Student: The target is an acylphosphatase from Neoptera, with this sequence: MGIPDIRHLISVEFEVFGHVQGCYFTKYTRDLCKKAGITGWVKNSKQGTIVGKMQGPKEEVDKMIDWLSTKGSPGCQIEKCDLRNMGTLNRLDYKTFDIRF

The starting binder is this nanobody: DVQLVESGGGLVQPGGSLRLSCAASGRTDFLYTMGWFRQAPGKEREFVVAIRPGGKIKDAVSLEGRFTISRDNAKNTVYLQINSLRPEDTAVYYCASAFSFTTKVERIKPNMKYWGQGTLVTVSS

Here is the predicted structure of the unmutated complex.
């Protein structure tokens, strides 16, 4: 009897509001997610927000949510970070983390 | 779906202390913001303090640090420690939670998605 992997994969969609475009937010998000083993995508929305989807170990995704909600890229001002479509996964839907346009 | 149930309210003397509890059930794995609000008779519900996975978000400056929030993730429970109680702390205290987070105090209340029924704290004058 094996012990299941104690790290659970989760999926979450996010939208970051504030003065968050034009400050390399998507680049920082991609680089941090790649480093953390998180897959998915991020982009600048037409509404002036940063939107994306993260999939990965819950511990790492939770750390990214904290960063998206409180710190962000240098020079940004974050008002809030909304999360939706949250759930657990058996496997990742993405192979890497990309910036979308 | 999330359900929040507060407990621990009651009658206390000025200068005393109380610990309020808020038990969460349902989809608790994704409750990133939890907090406490209060509503005194004749007043609007006001923000007290909130917490996120990385720690305390913010508290109301007028409360002078007398209100401390903590979280027990194993029990899906958030606590509010109220110290040095004053008659003006008399209110119904509400637990609230959201899937979102903000650092701007004026936006914390509108972002809350789930609310408990409230627990009454009465501080005798």
């Amino acid at each position: 009897m094996g012990i299941p992997d104690i790290r659970h994969l989760i999926s979450v969609e996010f939208e970051v509001f504030g003065h968050v475009q034009g400050c390399y937010f998507t680049k920082y998000t991609r680089d941090l997610c790649k480093k953390a083993g998180i897959t998915g995508w991020v982009k600048n929305s037409k509404q002036g927000t940063i939107v994306g989807k993260m999939q990965g170990p819950k511990e790492e995704v939770d750390k990214m949510i904290d960063w998206l909600s409180t710190k962000g890229s240098p020079g940004c001002q974050i008002e809030k970070c909304d999360l939706r479509n949250m759930g657990t996964l058996n496997r990742l839907d993405y192979k890497t983390f990309d910036i979308r346009f | 779906d999330v359900q929040l149930v507060e407990s621990g309210g009651g009658l206390v003397q000025p200068g005393g202390s109380l610990r309020l509890s808020c038990a969460a059930s349902g989809r608790t794995d994704f409750l990133y913001t939890m907090g406490w609000f209060r509503q005194a008779p004749g007043k609007e519900r006001e923000f007290v303090v909130a917490i996120r996975p990385g720690g305390k978000i913010k508290d109301a400056v007028s409360l002078e640090g007398r209100f401390t929030i903590s979280r027990d993730n194993a029990k899906n429970t958030v606590y509010l420690q109220i110290n040095s109680l004053r008659p003006e702390d008399t209110a119904v205290y509400y637990c609230a939670s959201a899937f979102s987070f903000t650092t701007k105090v004026e936006r914390i209340k509108p972002n809350m998605k789930y609310w408990g029924q409230g627990t009454l704290v009465t501080v005798s004058s």

How does it sit on the target, numbering each chain sequentially rather than by an antibody scheme?

Tutor: Every structure and effect here comes from computational prediction, not measurement. In CDR1, F30 rests on target I10, M86 and G87, while Y32 reaches a helix. In CDR2, R52 forms a salt bridge with target D66 on that helix. CDR3 follows a strand, with F101 pairing backbones with target C81 and R107 forming a salt bridge with target E79.

Student: F30Y adds a hydroxyl to the ring lying on target I10, M86 and G87. Is that bad news for binding?

Tutor: Yes, the prediction is bad news. The mutant has no reliable pose, so I can only infer that a hydroxyl suits this greasy patch poorly.

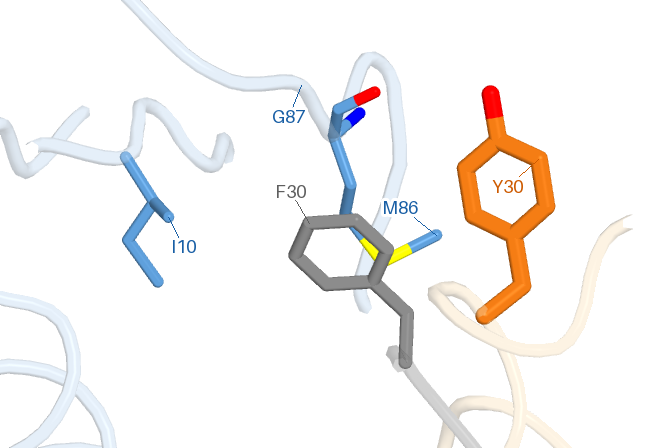
F30Y overlaid on the earlier pose, with the old side chain gray, the new one orange, and target I10, M86 and G87 blue. Dashes in these pictures mark polar contacts in a single prediction; the description keeps to bonds found in a majority of the models.

Student: S100 lies against target D82, and K104 grazes target E79. How does S100A/K104P alter recognition?

Tutor: Predicted recognition worsens, and the binder's placement becomes uncertain. Losing a hydroxyl or constraining CDR3 with proline could each be responsible.

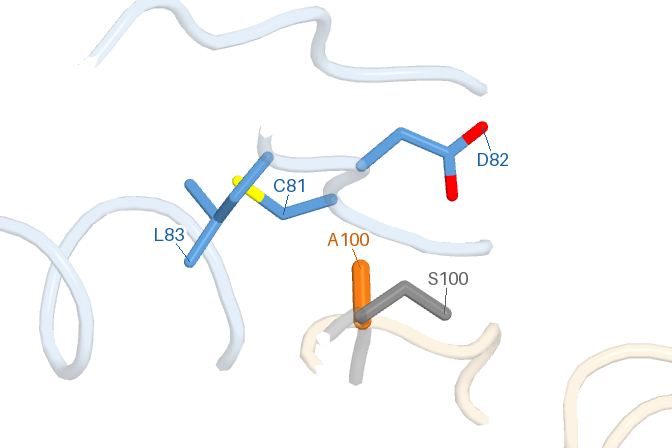
S100A overlaid on the earlier pose, beside target C81, D82 and L83.

Student: G54 just brushes target D66, as K104 does target E79. Any binding penalty from G54L/K104E?

Tutor: Yes, a predicted penalty, with no dependable contacts to inspect. Leucine may crowd the helix, or glutamate may repel target E79.

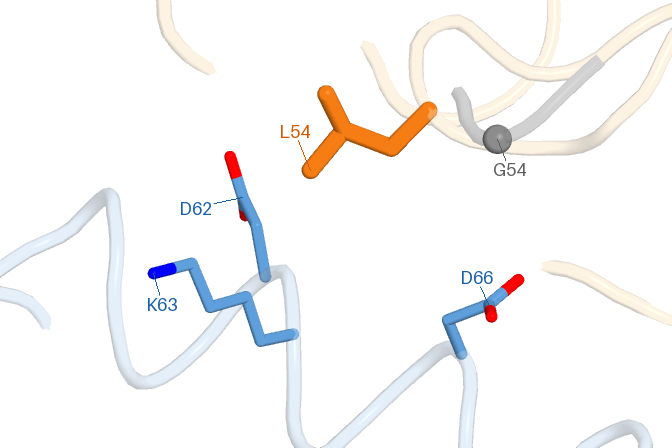
G54L near target D62, K63 and D66.

Student: Besides its backbone pairing, F101 touches target S69 and T70. T102 hydrogen-bonds to the target E79 backbone and leans on target K80, which binder N111 skims. Would F101H/T102W/N111M give a stronger or weaker binder?

Tutor: Weaker, as modelled, and without a trustworthy pose. Tryptophan might be too bulky along the strand, but the mutations cannot be separated.

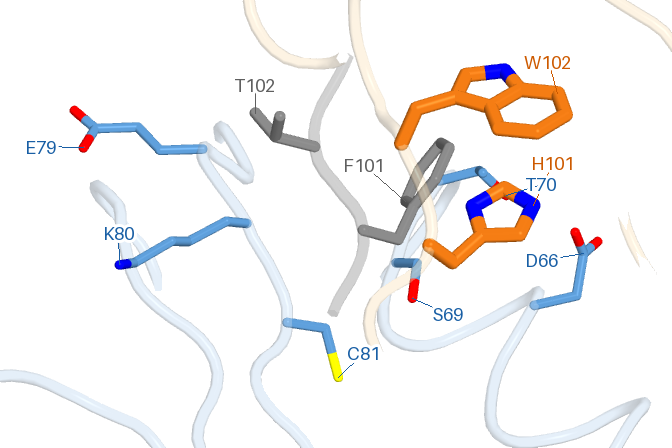
F101H and T102W near target S69, T70, E79, K80 and C81.

Student: Y32 hydrogen-bonds to target D62 and also contacts target I65 and L83. After Y32I, does binding go down?

Tutor: Yes, predicted binding goes down. No clear pose emerges; perhaps isoleucine gives up the tyrosine's contacts with nothing to compensate.

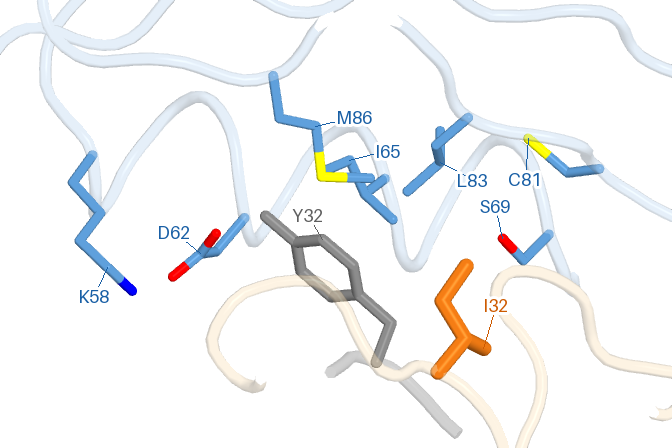
Y32I among target D62, I65, L83 and M86.

Student: F99 touches target M86, F101 lies on target S69 and T70, and T103 only grazes target S69, I78 and E79. Is F99Y/F101V/T103P bad news?

Tutor: No, it is predicted to be good news, and this mutant becomes the reference, the design we build on and compare against. Y99 pairs backbones with target L83, V101 retains target S69 and C81, and P103 settles on target T70 and I78. Y32 gains target M86, although R27 loses its hydrogen bond there and F30 loses some packing. Together, the mutations probably fit CDR3 better along the strand.

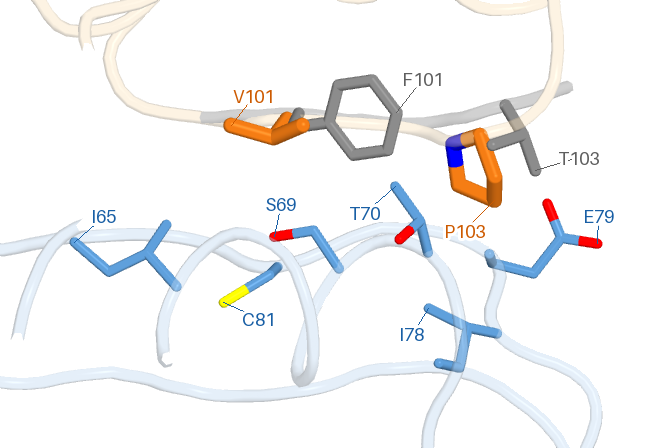
F101V and T103P near target S69, T70, I78 and C81.

Student: In this reference, R52 and K104 form salt bridges with target D66 and E79 respectively, and S100 meets target D82. How does R52D/S100Y/K104I alter recognition?

Tutor: Computed recognition worsens greatly, leaving no credible pose. Removing positive charges and adding an aspartate plausibly suits this acidic surface badly, though the tyrosine's bulk may contribute.

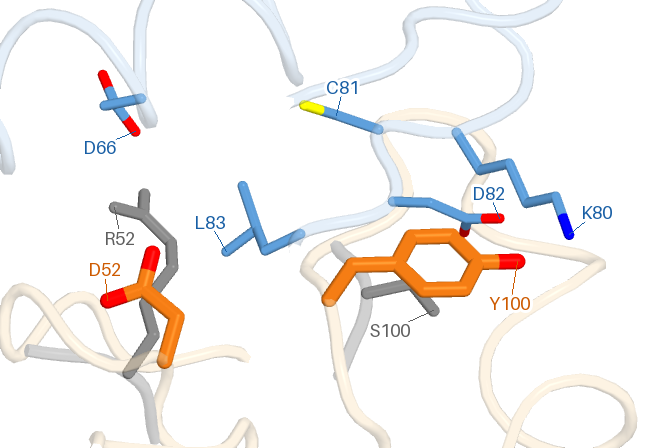
S100Y and R52D overlaid on the earlier pose, near target D66, K80 and D82.

Student: K56 has no lasting contact with the target. Any penalty from K56Y?

Tutor: None; it is a predicted bonus, and Y56 joins the reference. It lies against target D66, while Y32 recovers its hydrogen bond to target D62. The broad ring may give CDR2 extra support on the helix.

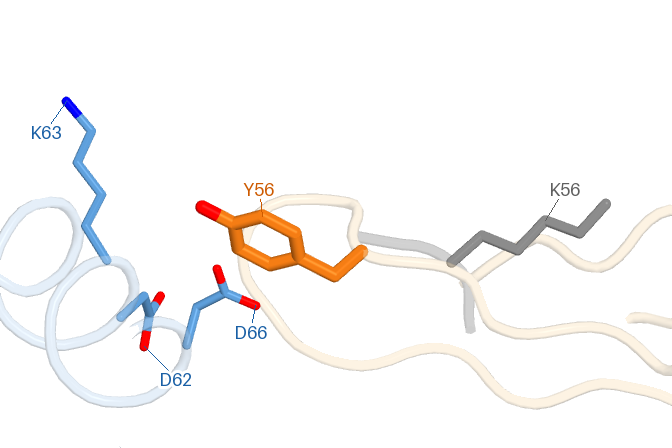
K56Y beside target D62, K63 and D66.

Student: F30 now covers target M86 and G87, while V101 touches target S69 and pairs with target C81. Would F30G/V101I be stronger or weaker?

Tutor: Much weaker, by prediction. G30 hardly reaches target M86, whereas I101 keeps the valine's contacts and adds target L83. Losing the ring may cost packing, and the larger isoleucine may fit poorly despite its new contact.

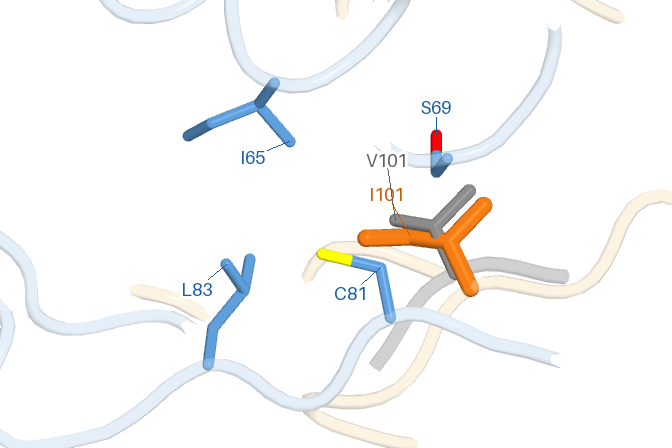
V101I among target I65, S69, C81 and L83.

Student: F30 has those same contacts, P53 skims target K58 and D62, and T102 holds the target E79 backbone and touches target K80. After F30G/P53S/T102V, does binding go down?

Tutor: No, predicted binding stays about level, and the reference stands. S53 hydrogen-bonds to target K58, G30 makes little contact, and V102 keeps only the packing on target K80. K104 also lets go of target E79. The serine may offset these losses, though that is not isolated here.

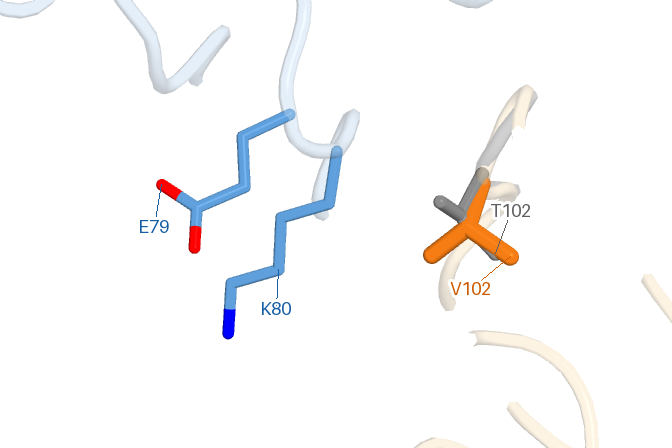
T102V beside target E79 and K80.

Student: R52 and Y56 both engage target D66, and T102 still meets target E79 and K80. Is R52G/Y56K/T102V bad news?

Tutor: Yes, bad news in the model. G52 leaves the target, while K56 touches target D66 and V102 target K80. P53 and S100 gain contacts, but Y32 and P103 lose some. I suspect the lost salt bridge and hydrogen bonds outweigh the gains.

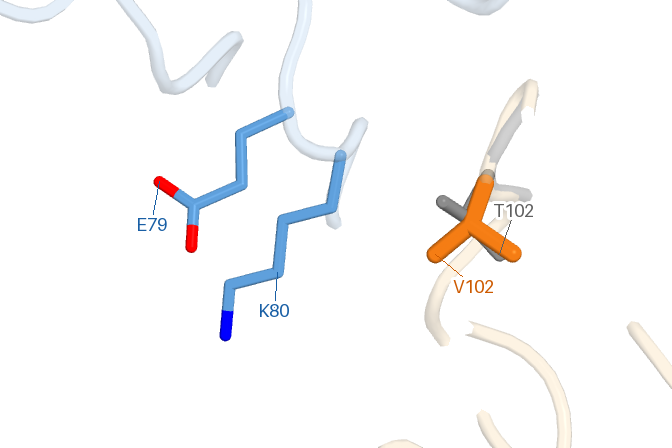
T102V with target E79 and K80.

Student: Y32 bonds to target D62 and lies on target I65, L83 and M86. P53 grazes target K58 and D62, and Y99 pairs with target L83. How does Y32K/P53R/Y99H alter recognition?

Tutor: It worsens sharply in the prediction, with no reliable placement. One possible cause is putting lysine's charge against hydrophobic residues, but the other mutations could matter as much.

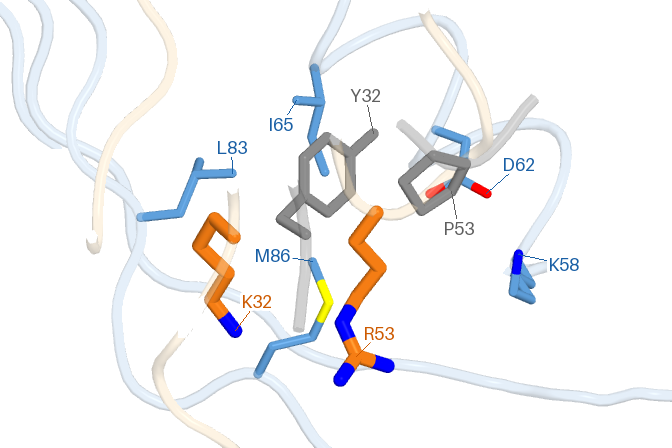
Y32K and P53R near target K58, D62, I65, L83 and M86.

Student: D29 makes no persistent target contact in the reference. Any penalty from D29L?

Tutor: Yes, a large predicted penalty. L29 makes no steady contact either, but F30 gains target K58, L31 gains target M86, and Y32 loses target D62, I65 and L83. This suggests an indirect effect, with leucine changing how CDR1 sits.

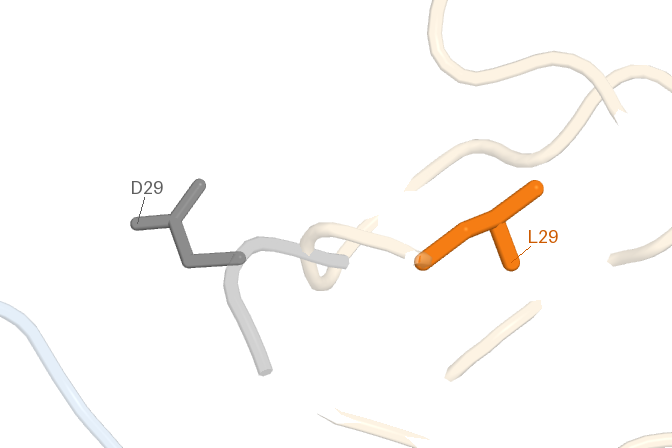
D29L with the old binder overlaid on the new pose and no target residue close enough to draw.

Student: Y32 spans target D62, I65, L83 and M86, and R52 has its salt bridge to target D66. Would you call Y32P/R52S stronger or weaker?

Tutor: Stronger, as predicted, so it becomes the reference. P32 keeps target L83 and M86, and S52 hydrogen-bonds to target D66. P53 now presses on target D62 and I65, and the G54 backbone bonds to target D66, although Y56 loses its packing there. The smaller side chains may jointly let CDR2 approach the helix, which could explain why the tyrosine is dispensable here but not in Y32I.

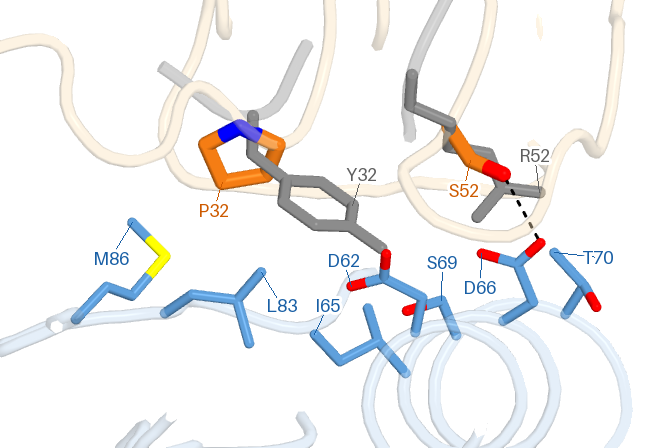
Y32P and R52S near target D62, I65, D66, L83 and M86.

Student: With P53 now against target D62 and I65, does binding go down after P53S?

Tutor: No, computed binding goes up, and S53 enters the reference. It hydrogen-bonds to target D62, while G54 loses its backbone bond. F30 also gains target I10, V12 and L83. A small hydrogen-bond donor seems to suit the acidic helix and may let CDR1 seat more fully.

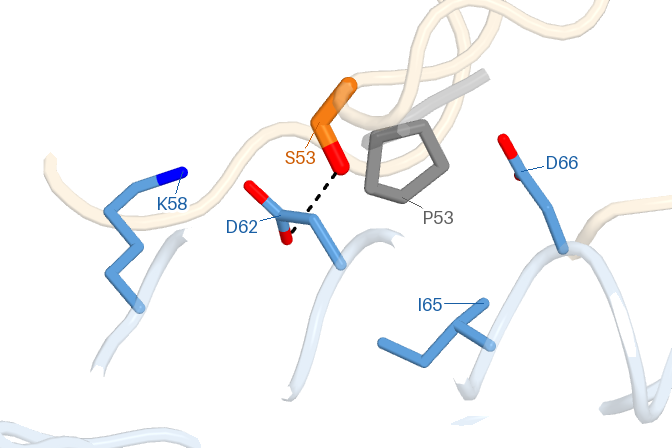
P53S beside target K58, D62, I65 and D66.

Student: K104 rests against target E79. Is K104Y bad news for binding?

Tutor: Yes, it is expected to be. Y104 still rests on target E79, so the contacts do not explain it. Positive charge near that glutamate may help even without a salt bridge.

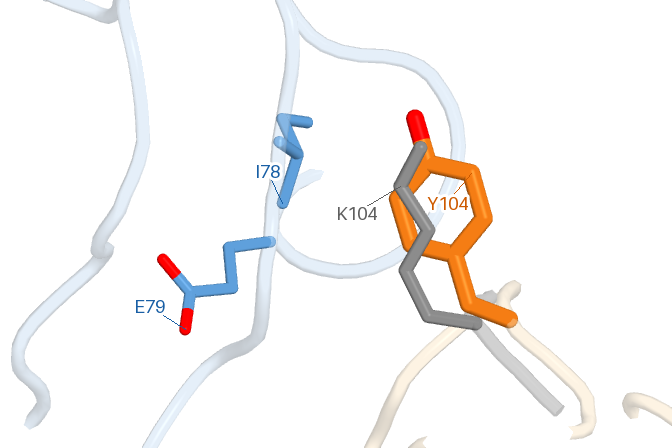
K104Y beside target I78 and E79.

Student: D29 now just grazes target K58. How does D29A alter recognition?

Tutor: Predicted recognition is essentially unchanged, so the reference keeps D29. A29 has no stable contact, and F30 slips off target L83. The charge appears dispensable here, so the trouble with D29L may come from leucine itself, although the references differ.

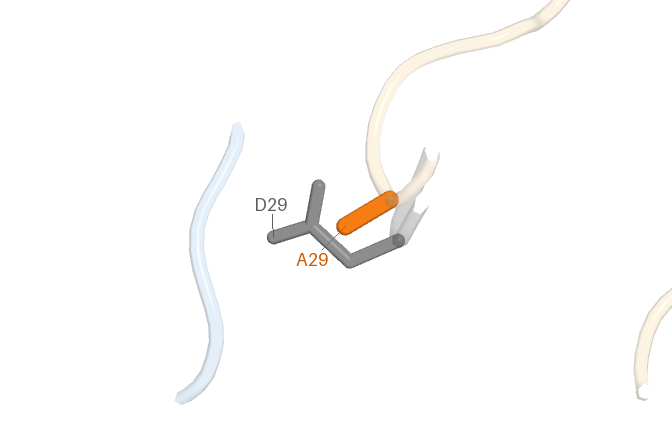
D29A, with no target residue near enough to show.

Student: S52 hydrogen-bonds to target D66. Any penalty from S52H?

Tutor: Yes, a heavy one in the model. H52 only brushes target D66, and F30 loses target V12. The ring probably cannot reproduce serine's short hydrogen bond in the space available.

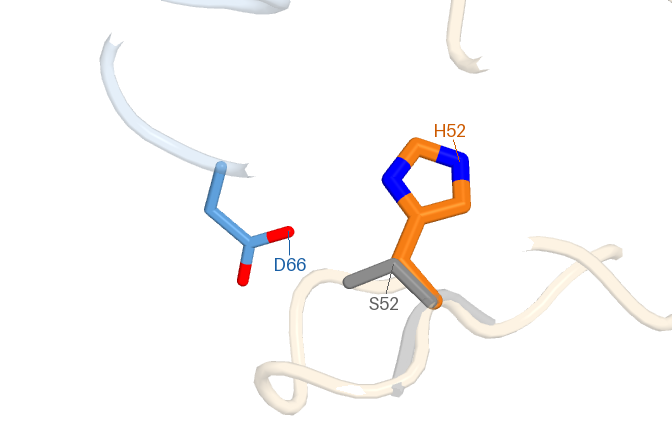
S52H beside target D66.

Student: S52 has that same bond, and V101 meets target S69 and C81. Would S52R/V101L be stronger or weaker?

Tutor: Far weaker, by prediction. R52 bonds to target S69 instead of D66, and L101 keeps the valine's contacts. S100 gains a hydrogen bond to target D82, but F30 loses target V12 and L83. Earlier references accommodate arginine, so perhaps this arrangement leaves less room, though leucine may share the blame.

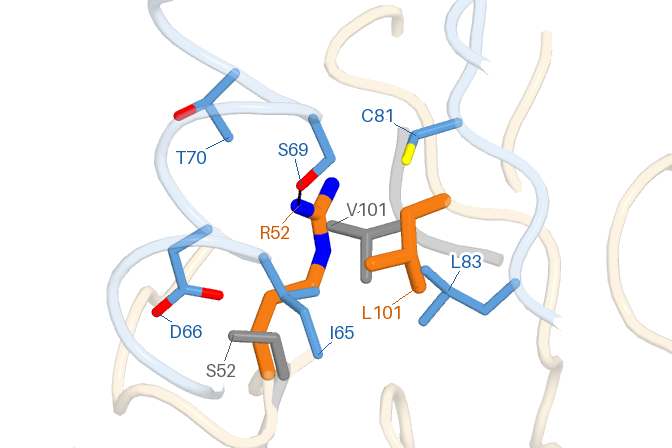
V101L and S52R near target I65, D66, S69, C81 and L83.

Student: Which design comes out best overall?

Tutor: The current reference, carrying Y32P/R52S/P53S/K56Y/F99Y/F101V/T103P. It is predicted to bind far better than the start, with a confidently modelled interface. Its sequence is: DVQLVESGGGLVQPGGSLRLSCAASGRTDFLPTMGWFRQAPGKEREFVVAISSGGYIKDAVSLEGRFTISRDNAKNTVYLQINSLRPEDTAVYYCASAYSVTPKVERIKPNMKYWGQGTLVTVSS

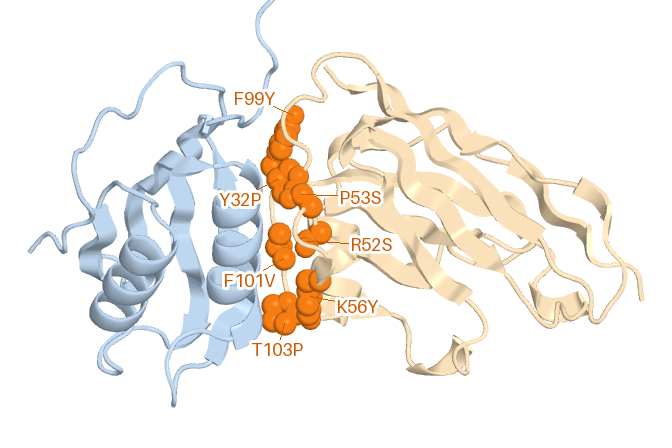
The final complex, with the target pale blue, the binder pale orange, and side chains that differ from the start as orange spheres.

Student: What does this target want from a binder?

Tutor: On the target's hydrophobic patch, the predictions favor nonpolar CDR1 side chains: F30 on target I10, V12, I65, L83 and M86, with P32 alongside. At the acidic helix, they favor small hydrogen-bond donors, S52 for target D66 and S53 for target D62, supported by Y56, which in the final design lies on target D66 and T70.

Along the strand, they favor backbone pairing from Y99 and V101 to target L83 and C81, a hydrogen bond from T102 to the target E79 backbone, and compact P103 against target T70 and I78. Positive K104 and R107 complement target E79.

They argue against a hydroxyl on binder F30, leucine at position 29, losing the charge at 104, and bulk at 52 once CDR2 sits close. Enlarging V101 also looks risky, although it only appears alongside other mutations.